# Tuning a nanobody against an ASCH domain protein

The target was an ASCH domain-containing protein from *Nitrosomonas marina*, possibly a single domain of it. The binding site combined a helix end, the following loop and a nearby acidic loop.

Target sequence: MKPLFIPLNAWAYEQFEAGTKTDELRRYGPRWNEKTCIPGRPAILSRGYGTKNRMSGTISAFKKVHGSQLNSAYKEAVLRVYGTLDIDVAVISITDLEDIK

Starting nanobody (VHH): QVQLQESGGGLVQAGDSLRLSCAASGRTFRRYLFGWFRQAPGKEREFVAGISRAGRFIHYADFVKGRFTISRDNVKNTVYLQMNSLKPEDTAVYYCAAFRYVGEGYTASNVDYWGQGTQVTVSS

Predicted complex (target, then binder):
């Protein structure tokens, strides 16, 4: 199965590399849903769209969660990025992260 | 599922340097963050240094004060601790540790795999 490409801003990428982040939060929609974020599918996490800073991983879980139902830390992240909790959020859990050279 | 083997310990004089190595088995080396911990007699195991999967994020305990350097070689599957300006209080068994995830920090409770340890003894 073709890996899911997940471009990340620098902060999010660095948190995955640092070992402090396991979930990526996106607006639920055509790119981020149950058909694209299938548990067991390989993922490529990229610092932006370049090729120099990437990790491989595996989608371990997917949840569609309304922003108002997220834990407080995730609510804060969603508010910072999207300015509202009144959206459906794709919660994409990723395991087996490995640096790609 | 990873095995860690430390080497390079020994008896040295205060002010000397030592380089510890931690050889890791298998292809999963790039999956792990690594840390060094140490345990002196009668004390709890304490964090010394940590390094992220790609080596870009490095943390040191305050007592290191620039004397130690952690690094990793993803070709040789080896983690290093270069220890300079050694003091008698650095005397301890040094352990290599592997983490899949560190959460809020490089803590002993987050360690997935421990090495067997290597003794460092610094005489005055």
């Amino acid at each position: 199965m073709k890996p899911l490409f997940i471009p990340l801003n620098a902060w999010a990428y660095e948190q995955f590399e640092a070992g402090t982040k396991t979930d990526e939060l996106r607006r639920y929609g055509p790119r981020w849903n149950e058909k694209t974020c299938i548990p067991g599918r390989p993922a490529i996490l990229s610092r932006g769209y370049g090729t120099k800073n990437r990790m491989s991983g595996t989608i371990s879980a997917f949840k569609k969660v309304h922003g108002s139902q997220l834990n407080s830390a995730y609510k804060e992240a969603v508010l910072r990025v999207y300015g509202t909790l009144d959206i459906d959020v794709a919660v994409i859990s990723i395991t087996d992260l490995e640096d790609i050279k | 599922q990873v095995q860690l083997q430390e080497s390079g310990g020994g008896l040295v004089q205060a002010g000397d340097s030592l380089r510890l190595s931690c050889a890791a088995s298998g292809r999963t080396f790039r999956r792990y963050l690594f840390g060094w911990f140490r345990q002196a007699p009668g004390k709890e195991r304490e964090f010394v240094a940590g390094i992220s999967r790609a080596g870009r994020f490095i943390h040191y305990a305050d007592f290191v004060k620039g004397r130690f350097t952690i690094s990793r070689d993803n070709v040789k599957n080896t983690v290093y601790l270069q220890m300079n300006s050694l003091k008698p209080e650095d005397t301890a068994v040094y352990y290599c540790a592997a983490f899949r995830y560190v959460g809020e920090g490089y803590t002993a409770s987050n360690v997935d795999y421990w090495g067997q340890g290597t003794q460092v003894t610094v005489s005055s």

Numbering runs sequentially along each chain, without an antibody scheme. All structures and effects were computed, not measured by experiment.

Initially, the nanobody's CDR1 reached the target's acidic loop (Asp96 to Asp99), CDR2 lay against the helix around Glu17, and CDR3 followed the loop from Gly19 to Thr22. Each design added nanobody mutations to the incumbent, the best sequence so far, and was compared with it.

## CDR2 and the helix end

When introduced together, Ser52Thr and Arg53Trp were predicted to impair binding severely. Ser52 had hydrogen-bonded to the target's Glu17, and Arg53 to the backbone of its Phe16. No reliable complex emerged, leaving the cause unclear.

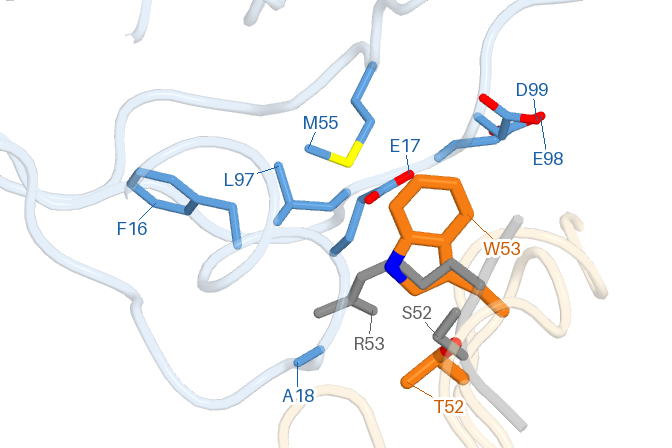
Arg53Trp and Ser52Thr near the target's Phe16, Glu17 and Leu97, with old side chains gray, new ones orange and target residues blue. Here and below, any dashes link polar atoms that lie close in one sampled model; the text counts only contacts that most of the models share.

The sequence containing Arg53Phe alone was predicted to bind more tightly and became the incumbent. The ring gave up the backbone hydrogen bond but kept contact with the target's Leu97 and added Glu17 and Met55. This partly nonpolar packing apparently outweighed the losses, which included Ser52's bond to Glu17 and Leu33's contact with Ala18.

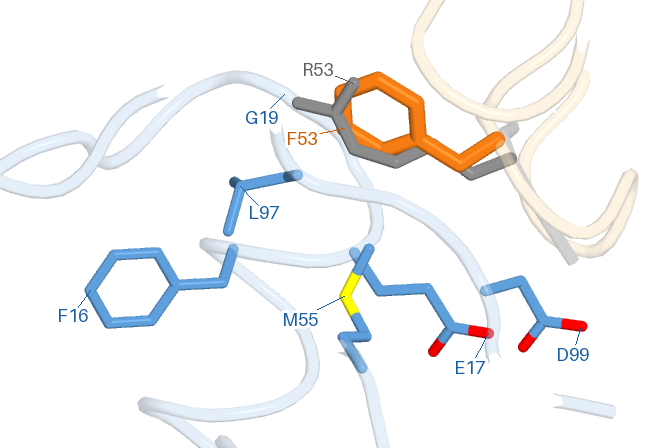
Arg53Phe beside the target's Glu17, Met55 and Leu97.

Next came Leu33Ile with Phe57Tyr, and predicted binding was greatly diminished. Ile33 rested on the target's Gly19 as leucine had, while Tyr57 kept Glu17 and Ala18 but lost Glu14. These small shifts hardly explained the drop.

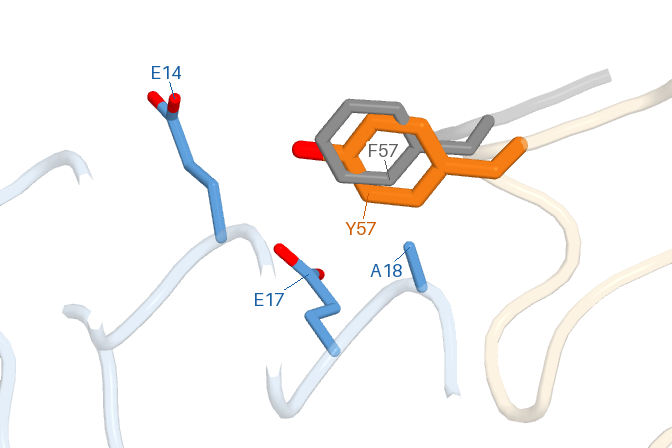
Phe57Tyr beside the target's Glu14, Glu17 and Ala18.

Introducing Arg56Lys and Glu104Gly improved predicted binding, and both were carried forward. Arg56 had formed salt bridges with the target's Glu14 and Glu17; lysine kept only the latter, still near the like-charged Arg47. Position 104 in CDR3 made no steady contact either way, though removing an acid might suit an acidic site. Neither mutation could be credited alone.

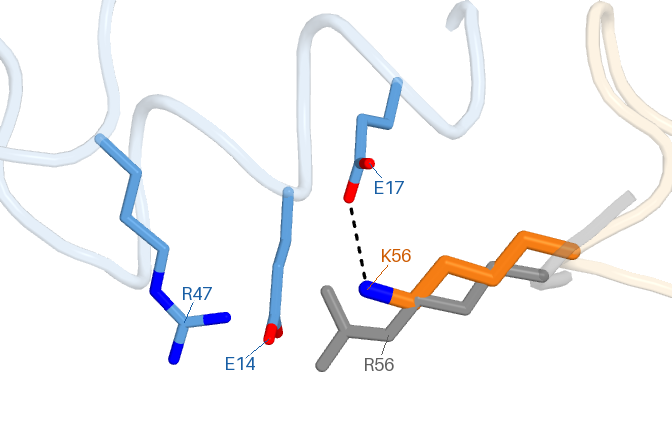
Arg56Lys among the target's Glu14, Glu17 and Arg47.

## CDR1 and the acidic loop

The design containing Arg30Gly and Arg31Val was predicted to bind far more loosely, with no dependable pose. Arg30 had formed salt bridges with the target's Glu98 and Asp99, and Arg31 with Asp96 and Glu98. Stripping both positive charges probably removed an anchor.

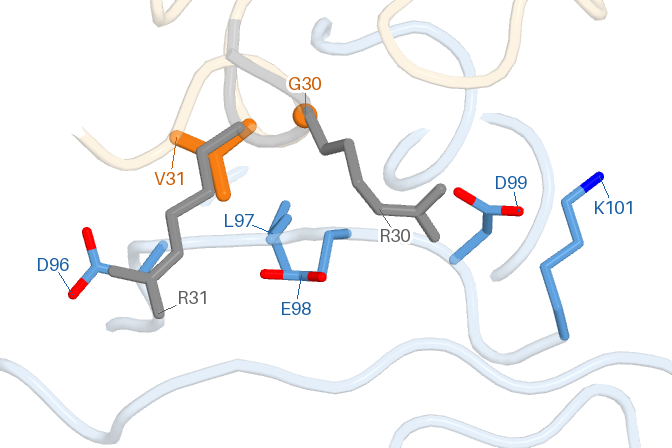
Arg31Val and Arg30Gly, overlaid on the earlier pose, by the target's Asp96, Glu98 and Asp99.

## The aromatic positions and their neighbours

Phe53Leu was examined with Phe57Trp, and computed binding fell sharply. Leu53 still touched the target's Leu97 but no longer reached Gly19, while Trp57 retained Glu14, Glu17 and Ala18. Leucine may have been too short, or tryptophan too bulky.

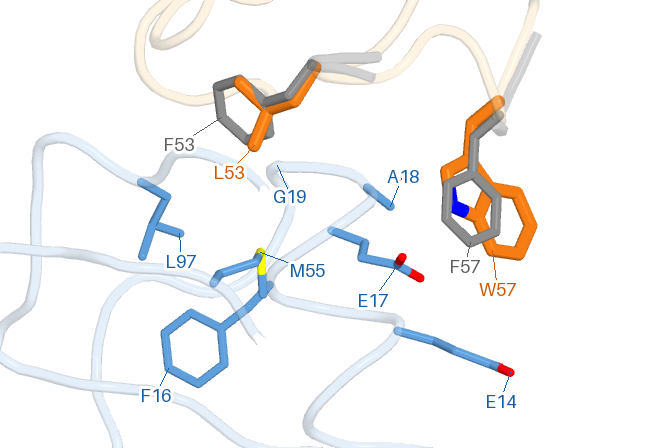
Phe53Leu and Phe57Trp near the target's Glu17, Ala18, Gly19 and Leu97.

In combination, Ser52Thr and Phe57Trp were predicted to impair binding heavily. Ser52 had only grazed the target's Glu17 and Ala18; threonine settled against Ala18, while Trp57 lost Glu17. Two enlarged side chains may have crowded the helix end.

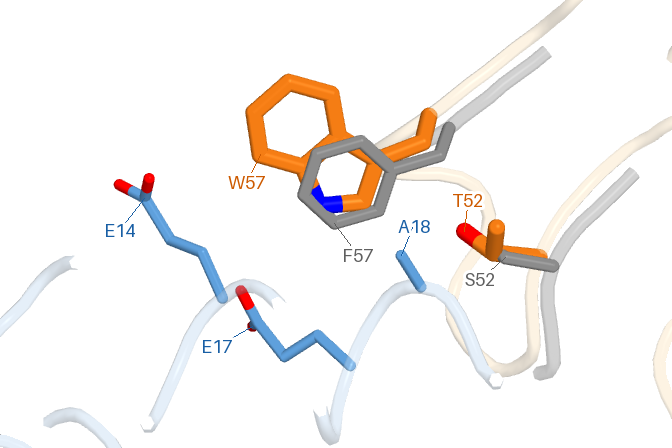
Phe57Trp and Ser52Thr beside the target's Glu14, Glu17 and Ala18.

The sequence containing Arg30Gly and Leu33Phe was expected to bind much more weakly and could not be placed with confidence. Glycine could not supply Arg30's salt bridges to the target's acidic loop, and phenylalanine added bulk where Leu33 had met its Gly19. Either could have mattered.

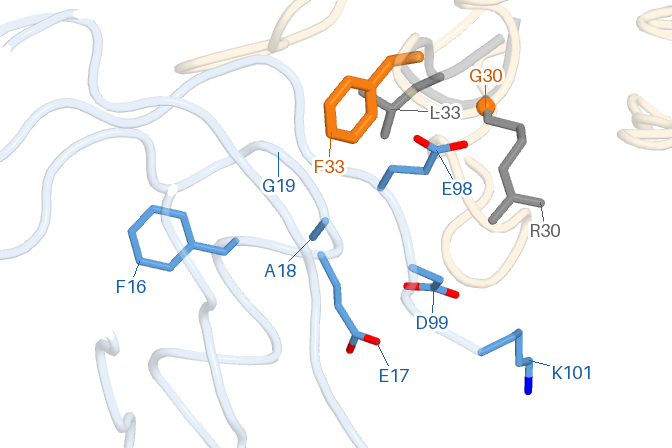
Arg30Gly and Leu33Phe near the target's Gly19, Glu98 and Asp99.

Tyr106Met was examined alone, and it greatly diminished predicted binding, leaving no trustworthy pose. Tyr106 had merely brushed the target's Ala18, so contacts did not explain this. Its ring may have supported the shape of CDR3.

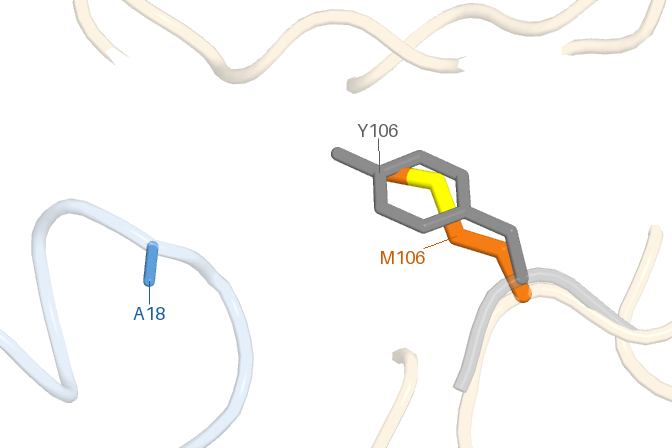
Tyr106Met, overlaid on the earlier pose, near the target's Ala18.

## Around Glu17 and Gly19

When introduced into the incumbent, Ala54Ile and Lys56Arg were predicted to impair binding substantially. Ile54 touched the target's Glu17 as well as Asp99, and Arg56 bridged to Glu14 instead of Glu17. Elsewhere, the nanobody's Arg30 lost its salt bridge to Glu98 and hydrogen bond to Asp99, and Tyr101 left Lys21. The extra bulk may have displaced the binder.

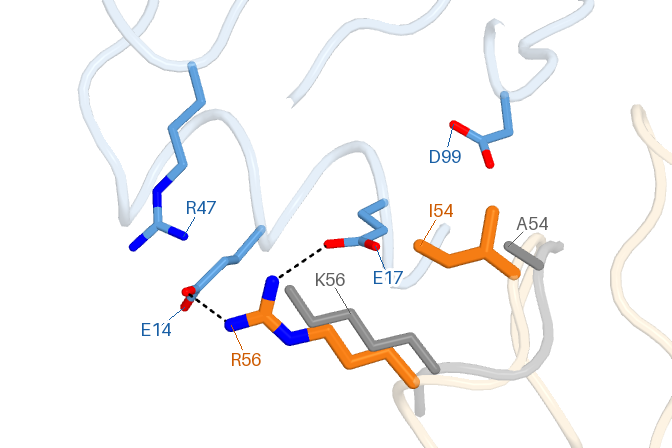
Lys56Arg and Ala54Ile among the target's Glu14, Glu17, Arg47 and Asp99.

The design containing Leu33Gly and Phe57Ile was predicted to bind far less tightly, and its pose was uncertain. Leu33 had covered the target's Gly19, and Phe57 its helix. Shrinking both plausibly left too little packing.

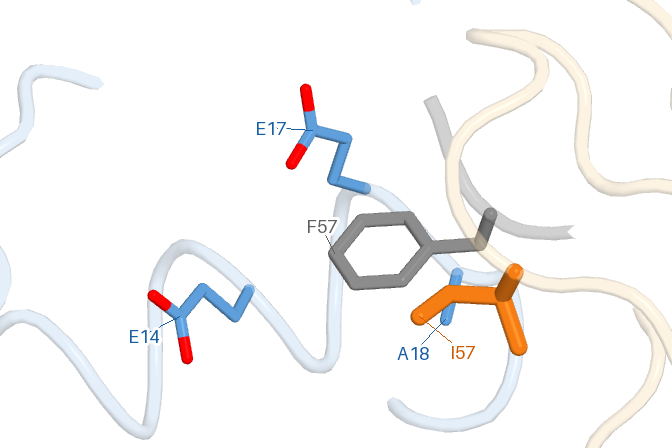
Phe57Ile beside the target's Glu14, Glu17 and Ala18.

Phe57Tyr was then paired with Val102Gly, and computed binding dropped steeply, without a credible complex. Phe57 had lain on the target's helix, while Val102 had packed on its Gly19 and shared a backbone hydrogen bond with it. Glycine could still make that bond, but has no side chain to pack and may have loosened CDR3.

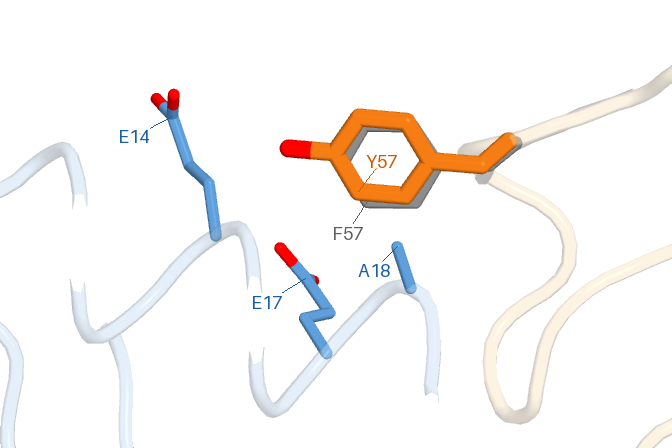
Phe57Tyr near the target's Glu14, Glu17 and Ala18.

Introducing Phe57Tyr with Ala108Glu improved predicted binding, and this pair joined the incumbent. Tyr57 lost the target's Glu14 but kept Glu17 and Ala18, and now hydrogen-bonded to Glu17, a natural partner for a hydroxyl. Position 108 made no steady contact before or after. Tyrosine's earlier setbacks may therefore have reflected the accompanying mutations or sequence background, though its own contribution was never isolated.

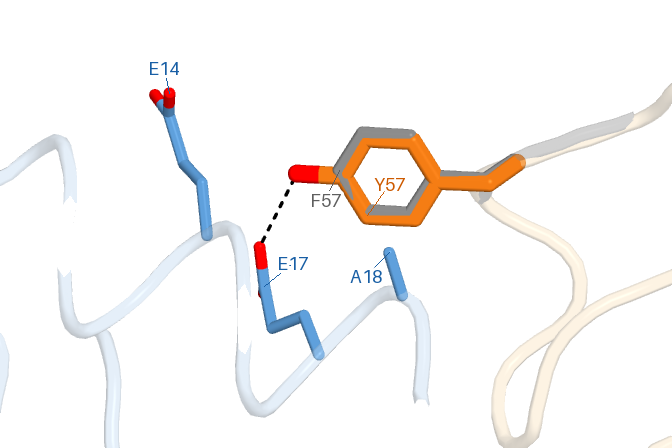
Phe57Tyr with the target's Glu14, Glu17 and Ala18.

## Between the helix and the acidic loop

The sequence containing Ala54Ser and Asn110Leu was predicted to bind more loosely. Ser54 replaced alanine's packing on the target's Asp99 with a hydrogen bond, and CDR3 gained contacts with Gly19; position 110 had no steady contact either way. The contacts did not explain the decline, though a new hydrogen bond need not repay the cost of displacing water.

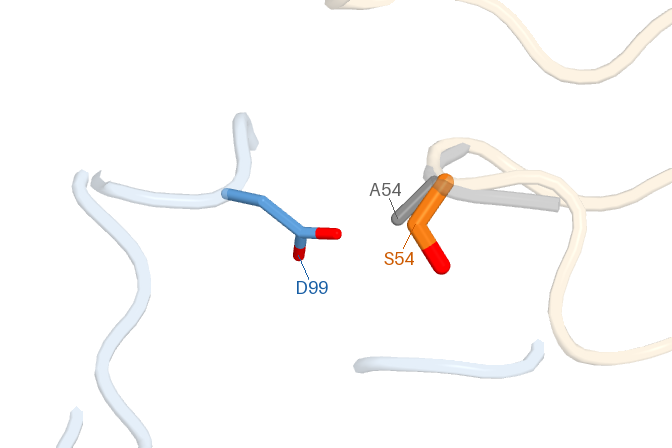
Ala54Ser beside the target's Asp99.

Phe53Arg was examined with Phe99Met. Predicted binding was enhanced, and both were kept. Phe53 had packed on the target's Glu17, Gly19 and Leu97. The restored arginine kept Leu97 and hydrogen-bonded to the backbones of both Phe16 and Glu17, a plausible fit because helix ends expose carbonyls. The nanobody's position 99 had no steady target contact but might have acted indirectly, so this did not establish arginine as better than phenylalanine.

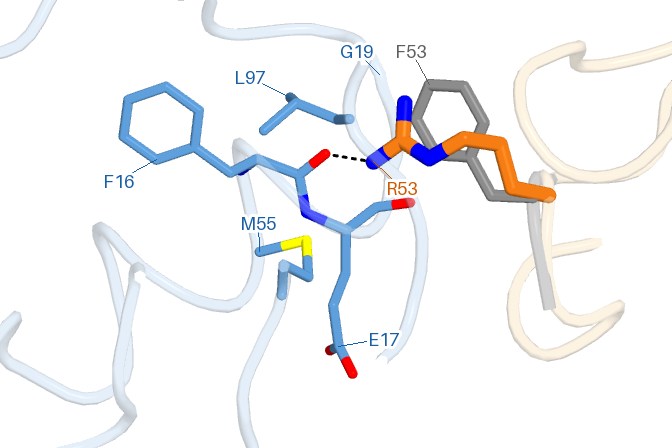
Phe53Arg near the target's Phe16, Glu17, Gly19 and Leu97.

Together, Arg53Trp and Tyr57Ala were predicted to impair binding drastically, and no reliable pose remained. Arg53 and Tyr57 had both hydrogen-bonded to the target's Glu17, so replacing them probably undermined the hold on the helix.

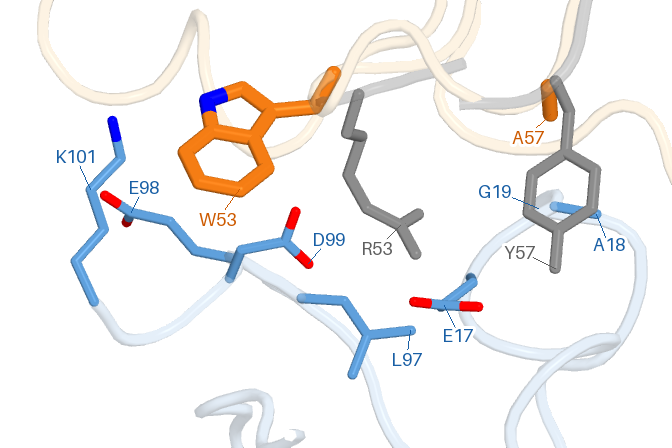
Arg53Trp and Tyr57Ala, overlaid on the earlier pose, near the target's Glu17, Ala18 and Leu97.

## Backbone pairing and close packing

The design containing Arg100Ile and Val102Pro was expected to bind far more loosely and lacked a convincing pose. Arg100 had made no steady contact, but Val102 had paired with the backbone of the target's Gly19. Proline lacks an amide hydrogen and restricts the backbone, so it may have disrupted that pairing.

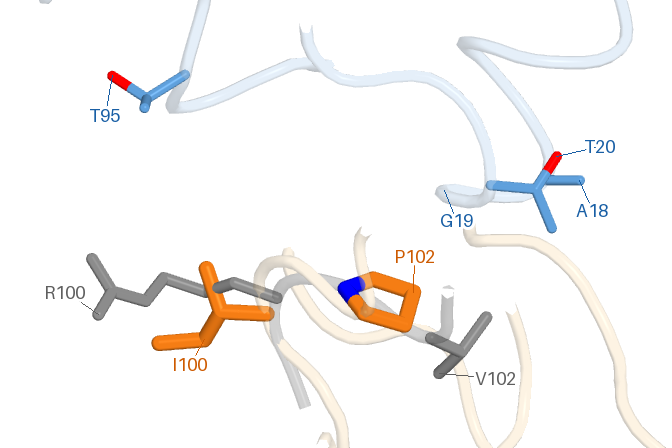
Val102Pro and Arg100Ile near the target's Ala18, Gly19 and Thr20.

Ala54His was examined alone, and predicted binding was greatly diminished. Histidine packed on the target's Asp99 just as alanine had, so the contacts offered no explanation. With the isoleucine and serine designs, however, it suggested little tolerance for anything larger than alanine.

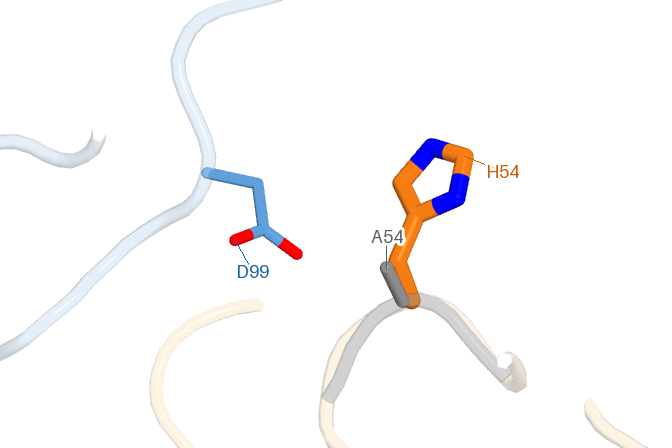
Ala54His beside the target's Asp99.

## What this target wants

The best design carried Arg56Lys, Phe57Tyr, Phe99Met, Glu104Gly and Ala108Glu, with Arg53 restored. It had a confidently modelled interface and was predicted to bind far better than the starting nanobody.

Final sequence: QVQLQESGGGLVQAGDSLRLSCAASGRTFRRYLFGWFRQAPGKEREFVAGISRAGKYIHYADFVKGRFTISRDNVKNTVYLQMNSLKPEDTAVYYCAAMRYVGGGYTESNVDYWGQGTQVTVSS

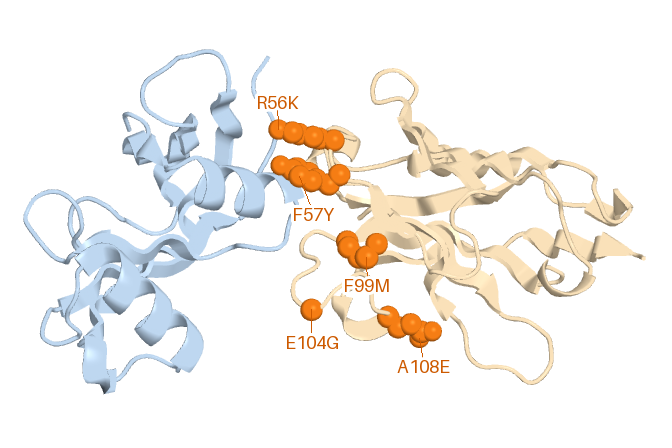
The final complex, with the target pale blue, the nanobody pale orange and side chains that differ from the start as orange spheres.

The predictions favored positive charge facing the target's acidic loop: the nanobody's Arg31 bridged to Asp96 and Glu98, with Arg30 packed alongside. At the target's helix end, they favored CDR2 converging on Glu17, with lysine at 56 for a salt bridge and an aromatic ring at 57, ultimately a hydrogen-bonding tyrosine. Position 53 suited arginine or phenylalanine, depending on context, both reaching the target's Leu97. Along the target's Gly19 loop, the favored designs retained Leu33 and Val102 for packing, Val102's backbone hydrogen bond, and the never-mutated Tyr101 across Thr20 to Thr22.

The clearest changes to avoid, each tested alone, were histidine at 54 and methionine in place of Tyr106. Paired mutations also argued, less directly, against any enlargement of Ala54, threonine at 52, tryptophan at 53 or 57, removing the CDR1 arginines, and replacing Leu33 or Val102.